The target is a winged helix-turn-helix transcriptional regulator from Methanosarcinaceae.

Target sequence: MEKKKLIVASNDDDYLRYFVIDKNLNEKERKILSLLRRSSCRHILIQLLNNPDLNNKDLSLAVGLSPSTISWNLNKLVEAGVIERKKTGRISNFTIIDPTAVVELLICYKESFLDTLVDSFIETWEFKNSK

Starting nanobody, numbered sequentially along the chain: QVQLQESGGGLVQAGGSLRLSCVASGRTSSANAMVWFRQAPGKERKFVAAILLQRTGYAESVKGRFTISRDNAKNTVHLQMNSLKPEDTAVYYCHSYRYSSGEEYWGKGTQVTVSS

Backbone model:
């Protein structure tokens, strides 16, 4: 388990992550977390959280990776049961099967990714869900 | 930015039940974790239970006896405490943590006293 850094960081977040997520990860959540630790998969999932039903071309542009790299990562995400493919003619669109689980893991493991795109996603997501 | 107010504490016999509530006001978000801590006299504040989105977690000492729940429409978190023991005697604090900023918000606490 990767902990929040550290000496000056709040210890309350470590307890929350440990008791809520780490102790109770099921098989599905472990798969999602392992894929989130790969930057390409993580960025694809963030794009799909922001804009459901994107296709390969949309994701290639948004993530800044080649179409073949995007396709390879999308196939891995589909094989793991994290996203689903919907085909309309020649074009496949993708959606996350359980977006709440992905968001929970992004929030709880935010510090372990060392990724400003995660930070930006959480900030925007919190704002959209503010009252 | 966020104010938390606990209620529902009191004196109860061992084996009894209490239901704590925490009402949040101000700029709240479903992304904020809502947490219960407790502090017995002369001891450190300790984690009791937390809720984030659809997930809940409990300290081992309360698992099976306490249940945390959340009503986002009312910005309220509850802690149902059953099978209370004298060891559960403490001030119970509601806590919210905003992941985007690391900001923490604390209520002023509610006293729970369990007599034997």
């Amino acid at each position: 388990m990767e902990k929040k850094k550290l000496i000056v960081a709040s210890n309350d977040d470590d307890y929350l992550r440990y008791f809520v997520i780490d102790k109770n990860l099921n098989e599905k959540e472990r798969k999602i977390l392992s894929l989130l630790r790969r930057s390409s998969c993580r960025h694809i999932l963030i794009q799909l959280l922001n804009n459901p039903d994107l296709n390969n071309k949309d994701l290639s542009l948004a993530v800044g990776l080649s179409p073949s790299t995007i396709s390879w990562n999308l196939n891995k995400l589909v094989e793991a049961g994290v996203i689903e493919r919907k085909k309309t003619g020649r074009i496949s669109n993708f959606t996350i099967i359980d977006p709440t689980a992905v968001v929970e893991l992004l929030i709880c493991y935010k510090e372990s990714f060392l990724d400003t795109l995660v930070d930006s996603f959480i900030e925007t997501w919190e704002f959209k869900n503010s009252k | 930015q966020v104010q938390l107010q606990e209620s529902g504490g009191g004196l109860v016999q061992a084996g009894g039940s209490l239901r704590l509530s925490c009402v949040a006001s101000g700029r709240t978000s479903s992304a904020n974790a809502m947490v219960w801590f407790r502090q017995a006299p002369g001891k450190e504040r300790k984690f009791v239970a937390a809720i984030l989105l659809q997930r809940t977690g409990y300290a081992e000492s309360v698992k099976g006896r306490f249940t945390i729940s959340r009503d986002n429409a009312k910005n309220t978190v509850h802690l149902q405490m059953n099978s209370l023991k004298p060891e559960d005697t403490a001030v119970y604090y509601c806590h919210s943590y905003r992941y985007s900023s690391g900001e923490e918000y604390w209520g002023k606490g509610t006293q729970v006293t369990v007599s034997s």

Every structure and effect reported here comes from a computed assessment of the interface, not from measurement.

## Candidate 1: positions 30, 53 and 99

In the p.Ser30Tyr/p.Leu53Ile/p.Tyr99Arg variant, predicted recognition of the target is better than in the starting nanobody. Binder Tyr30 rests against target Trp125 and Asn129, where serine only grazes Asn129. Binder Ile53 keeps leucine's packing and adds a backbone hydrogen bond to target Glu104. Binder Arg99 gives up target Leu16 but reaches Lys110 and the backbone of Ile107. The pose also shifts, and this comparison cannot apportion the gain. All three replacements are carried forward in the parent, the best design so far.

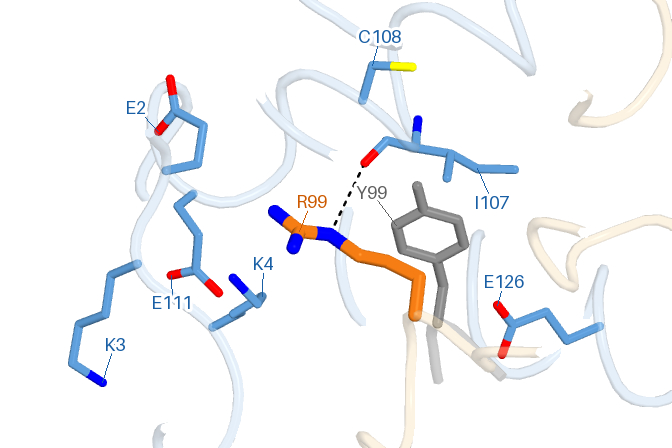
Binder p.Tyr99Arg, with the old side chain gray, the new one orange, and target residues including Ile107, Cys108 and Glu126 blue. Only one of the repeated predictions is pictured each time, with dashes for its possible hydrogen bonds; a bond that most other predictions lack is treated as absent in the text.

## Candidate 2: positions 30, 53 and 104

The modelled interface of p.Tyr30Ser/p.Ile53Lys/p.Glu104Ser is far worse than the parent's. No reliable pose emerges. Lysine at binder position 53 would bring charge against the nonpolar target Val103 and Trp125, while serine at 30 removes an aromatic contact. Either could be costly, whereas the binder's own Glu104 has no steady contact to lose.

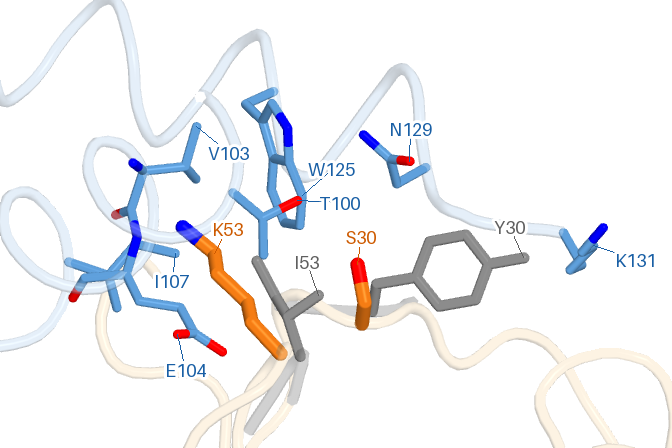
Binder p.Ile53Lys/p.Tyr30Ser laid onto the parent's pose, with target Val103, Trp125 and Asn129.

## Candidate 3: glutamate at 54

For p.Gln54Glu, predicted binding is on par with that of the parent, which is retained. Both residues lie against target Thr100 and bond through their backbone to target Glu104. Keeping these contacts may explain why a shifted pose and a new negative charge near that glutamate are tolerated.

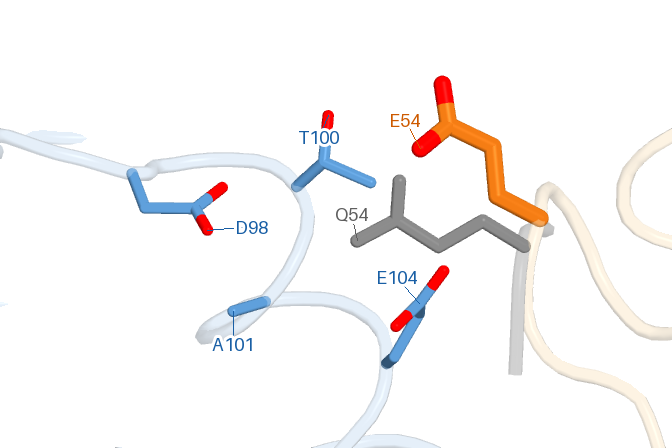
Binder p.Gln54Glu with target Thr100 and Glu104.

## Candidate 4: glycine at 54

The complex with p.Gln54Gly is predicted to hold far less tightly than the parent's. Its geometry is uncertain. Since glutamate is tolerated here, the amide seems dispensable; glycine probably suffers from losing side-chain packing against target Thr100, or from loosening the binder's CDR2 loop.

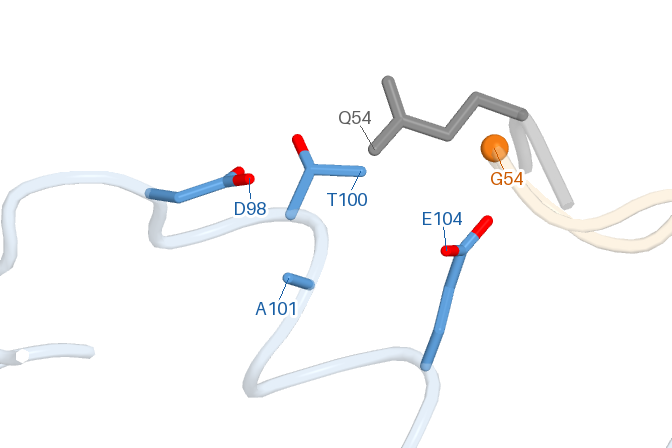
Binder p.Gln54Gly laid onto the parent's pose, with target Thr100 and Glu104.

## Candidate 5: positions 58, 98 and 104

It seems from the prediction that p.Tyr58Trp/p.Arg98Lys/p.Glu104Phe binds far less strongly than the parent. In the parent, binder Tyr58 skims target Asp22, binder Arg98 leans on target Glu126, and binder Glu104 has no stable partner on the target. The variant cannot be placed reliably, and these modest contacts do not explain so large a loss.

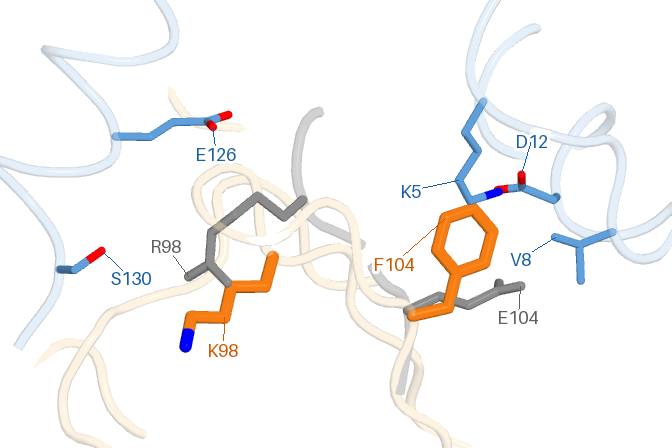
Binder p.Glu104Phe/p.Arg98Lys laid onto the parent's pose, with target Asp12, Glu126 and Ser130.

## Candidate 6: glutamine at 52

In the p.Leu52Gln variant, predicted recognition is much poorer. Binder Leu52 sits among target Phe19, Glu104 and Ile107, and no dependable pose is found with glutamine. A polar amide is probably a poor match for the aromatic and aliphatic surfaces that leucine covers.

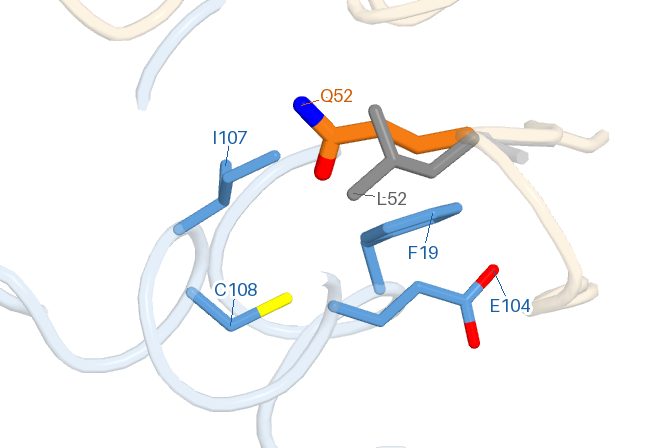
Binder p.Leu52Gln laid onto the parent's pose, with target Phe19, Glu104 and Ile107.

## Candidate 7: positions 53, 58 and 100

The computed interface of p.Ile53Leu/p.Tyr58Met/p.Ser100Trp is much worse than the parent's. Binder Ser100 fits against target Glu123 and hydrogen-bonds to Glu126, an arrangement that bulky tryptophan could disrupt. Binder Ile53 is also closely packed, while Tyr58 is peripheral. With three replacements and no trustworthy pose, the cause remains open.

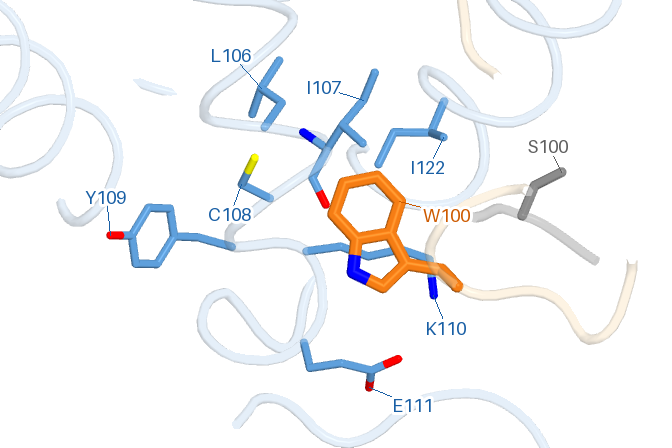
Binder p.Ser100Trp laid onto the parent's pose, with target Ile107, Lys110 and Ile122.

## Candidate 8: threonine at 97

For p.Tyr97Thr, predicted binding is stronger than the parent's. Binder Tyr97 presses on target Tyr15 and Leu16, whereas threonine only brushes target Ser10 and Tyr15. As the pose shifts, binder Val35 moves from target Tyr15 to Tyr18, binder Ala50 joins it, and binder Arg99 reaches target Tyr15, although binder Tyr30 leaves target Trp125. Removing the large ring may let the surrounding surface settle better. This variant becomes the parent.

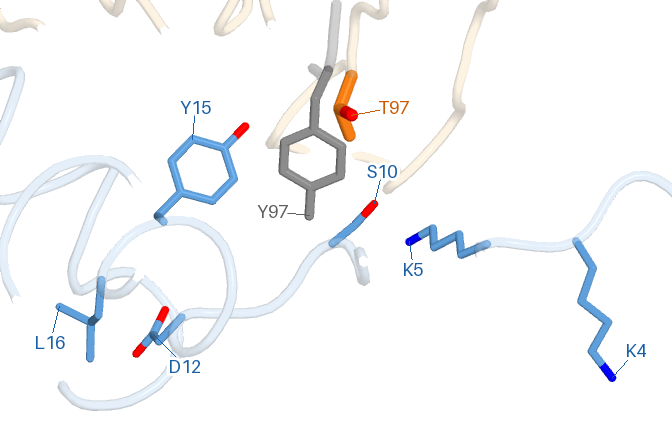
Binder p.Tyr97Thr with target Ser10, Tyr15 and Leu16.

## Candidate 9: leucine at 53

The complex with p.Ile53Leu is expected to be far less tight than the parent's. Isoleucine touches target Thr100, Val103, Glu104 and Trp125; leucine keeps only Glu104 and adds Ile107. The neighbouring binder residues Leu52 and Gln54 lose contacts too. This reversion isolates one replacement from candidate 1 and suggests that, in this parent, the site depends on isoleucine's branching as well as its hydrophobicity.

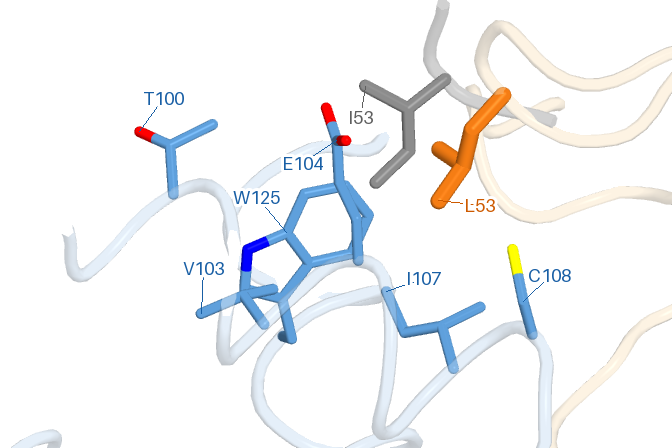
Binder p.Ile53Leu with target Val103, Glu104, Ile107 and Trp125.

## Candidate 10: proline at 56

The model suggests that p.Thr56Pro binds far less strongly than the parent. Either residue scarcely meets target Phe19, but the pose moves, separating binder Ala33 from target Phe19, and binder Val35 and Ala50 from target Tyr18. Proline's constrained backbone may reshape CDR2 at a cost that new contacts with target Tyr15 do not repay.

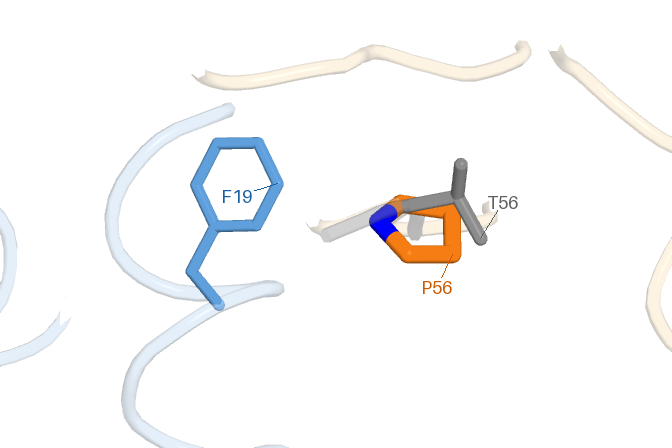
Binder p.Thr56Pro with target Phe19.

## Candidate 11: serine at 55

In the p.Arg55Ser variant, modelled recognition is much poorer. Binder Arg55 forms a salt bridge with target Glu29, lies along target Phe19 and hydrogen-bonds to its backbone. Serine has neither the charge nor the reach for this, which plausibly explains why no convincing pose remains.

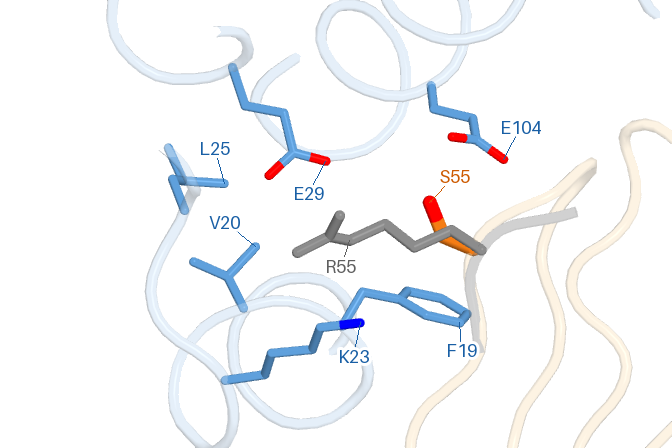
Binder p.Arg55Ser laid onto the parent's pose, with target Phe19, Glu29 and Glu104.

## Candidate 12: positions 52, 99 and 100

The predicted interface of p.Leu52Ile/p.Arg99Gln/p.Ser100Asp is far worse than the parent's. The pose is unresolved, and each replacement is suspect. Glutamine cannot keep binder Arg99's salt bridge with target Asp12, aspartate brings negative charge toward target Glu123 and Glu126, and isoleucine alters the shape facing target Phe19.

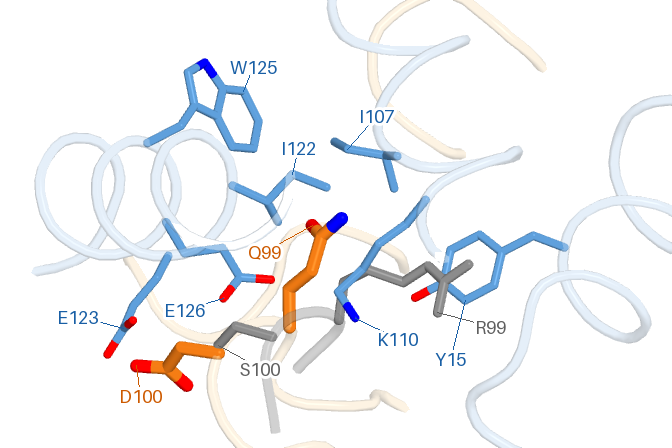
Binder p.Arg99Gln/p.Ser100Asp laid onto the parent's pose, with target Tyr15, Glu123 and Glu126.

## Candidate 13: phenylalanine at 35

For p.Val35Phe, computed binding is stronger than the parent's. Both side chains meet target Tyr18, but a ring probably offers it a broader surface. Elsewhere, binder Tyr30 regains target Trp125 and hydrogen-bonds to Asn129, and binder Arg98 meets target Glu126. The gain comes despite binder Ala50 leaving target Tyr18 and binder Arg99 losing its bridge to target Asp12. The replacement is carried forward.

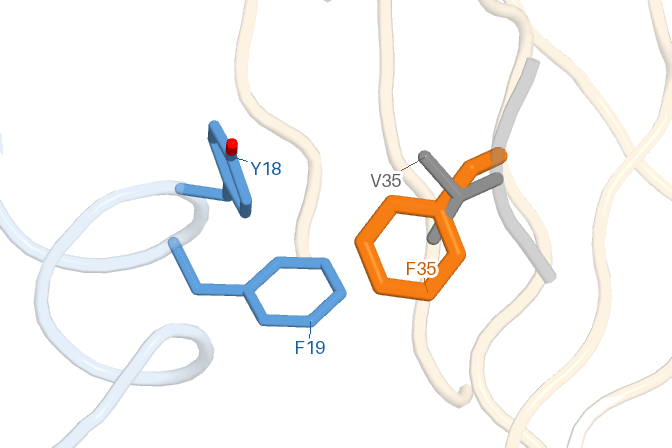
Binder p.Val35Phe with target Tyr18 and Phe19.

## Candidate 14: asparagine at 97

The complex with p.Thr97Asn is predicted to be about as tight as the parent's. Binder Thr97 now hydrogen-bonds to target Tyr15; asparagine does likewise, adding packing and a backbone bond without evident benefit. Either small polar residue appears adequate, and the parent keeps threonine.

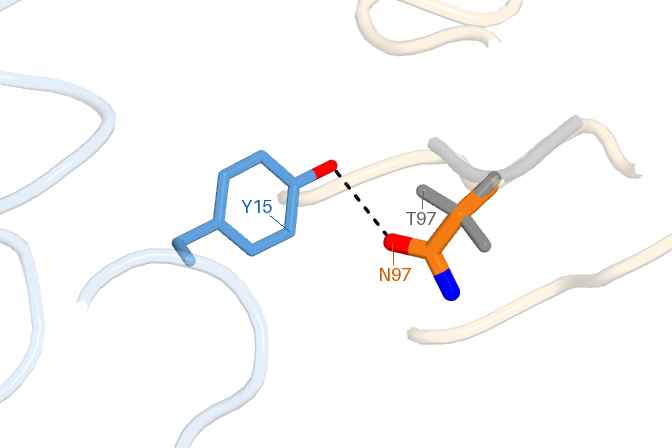
Binder p.Thr97Asn with target Tyr15.

## Candidate 15: positions 33, 52 and 98

It appears from the model that p.Ala33Gly/p.Leu52Met/p.Arg98Gly binds far less strongly than the parent. No firm placement is obtained. The glycines remove binder side chains that touch target Tyr15 and Phe19 from position 33, and target Glu126 and Ser130 from position 98. Lost packing, looser loops and a more flexible side chain at binder position 52 could all contribute.

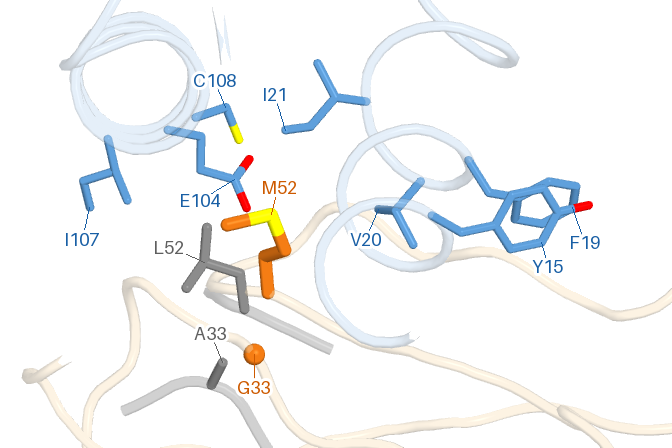
Binder p.Leu52Met/p.Ala33Gly with target Tyr15, Phe19 and Ile107.

## Candidate 16: positions 27, 52 and 99

In the p.Arg27Leu/p.Leu52Trp/p.Arg99Asn variant, predicted recognition is far poorer. Binder Arg27 is marginal to the interface, but Arg99 now pairs with target Asp13 and bonds to the target backbone at Ile107 and Cys108. Asparagine is probably too short for that, and tryptophan may crowd the site of binder Leu52. The uncertain pose confirms neither explanation.

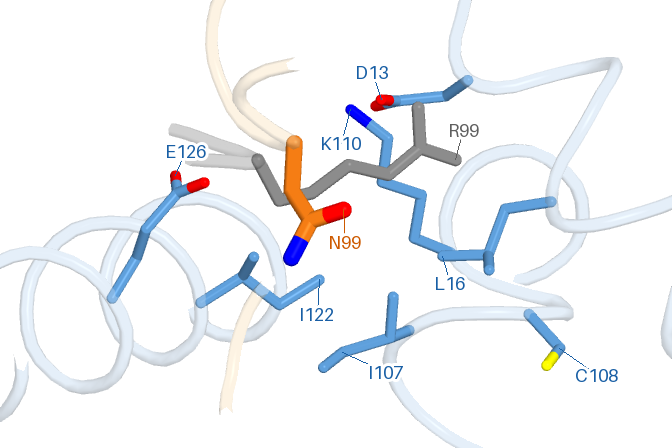
Binder p.Arg99Asn laid onto the parent's pose, with target Asp13, Ile107 and Cys108.

## Candidate 17: arginine at 57

The modelled interface of p.Gly57Arg is much worse than the parent's. Glycine lightly touches target Tyr18 and Phe19, whereas arginine engages both, along with Asn24, and hydrogen-bonds to the target backbone. However, binder Leu52 loses its packing with target Glu104, binder Ile53 its bond to that residue, and binder Arg55 its bond to target Phe19. The new contacts seem to come at the expense of more valuable ones.

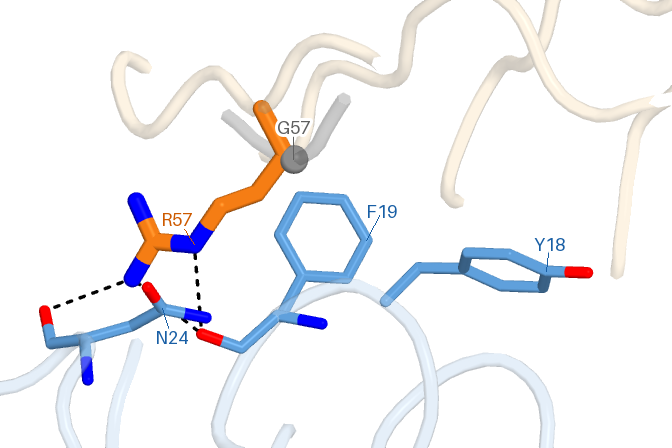
Binder p.Gly57Arg with target Tyr18, Phe19 and Asn24.

## The resulting design

The best design is candidate 13, which carries p.Ser30Tyr/p.Val35Phe/p.Leu53Ile/p.Tyr97Thr/p.Tyr99Arg and is predicted to bind far better than the starting nanobody.

Final sequence: QVQLQESGGGLVQAGGSLRLSCVASGRTSYANAMFWFRQAPGKERKFVAAILIQRTGYAESVKGRFTISRDNAKNTVHLQMNSLKPEDTAVYYCHSTRRSSGEEYWGKGTQVTVSS

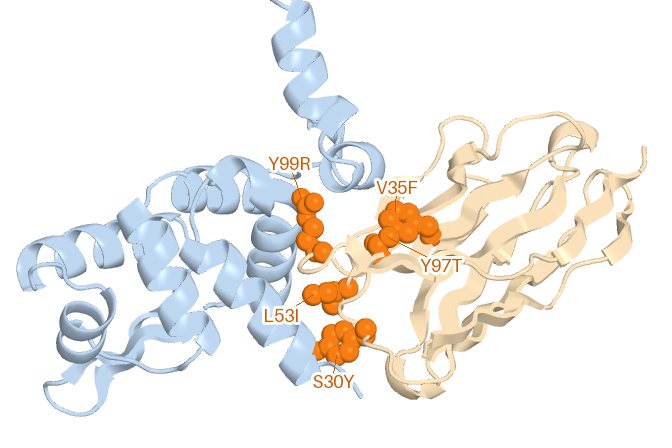
The whole final complex, with the target pale blue, the binder pale orange and side chains that differ from the start as orange spheres.

The predictions favor a closely fitted CDR2, with binder Leu52 and Ile53 covering target Phe19, Val103, Ile107 and Trp125, glutamine or glutamate at binder position 54, and binder Arg55 paired with target Glu29. They also favor phenylalanine at binder position 35 against target Tyr18, and a small polar residue at binder position 97 beside target Tyr15. Binder Tyr30 against target Trp125, the long, cationic binder Arg99 near target Asp13, and the small binder Ser100 at target Glu126 extend the interface, although none is tested alone.

On the binder, the predictions argue against glutamine at 52, leucine at 53, glycine at 54, a short neutral residue at 55, proline at 56 and a bulky arginine at 57. Added contacts appear to be a poor trade when they disturb the existing fit of CDR2.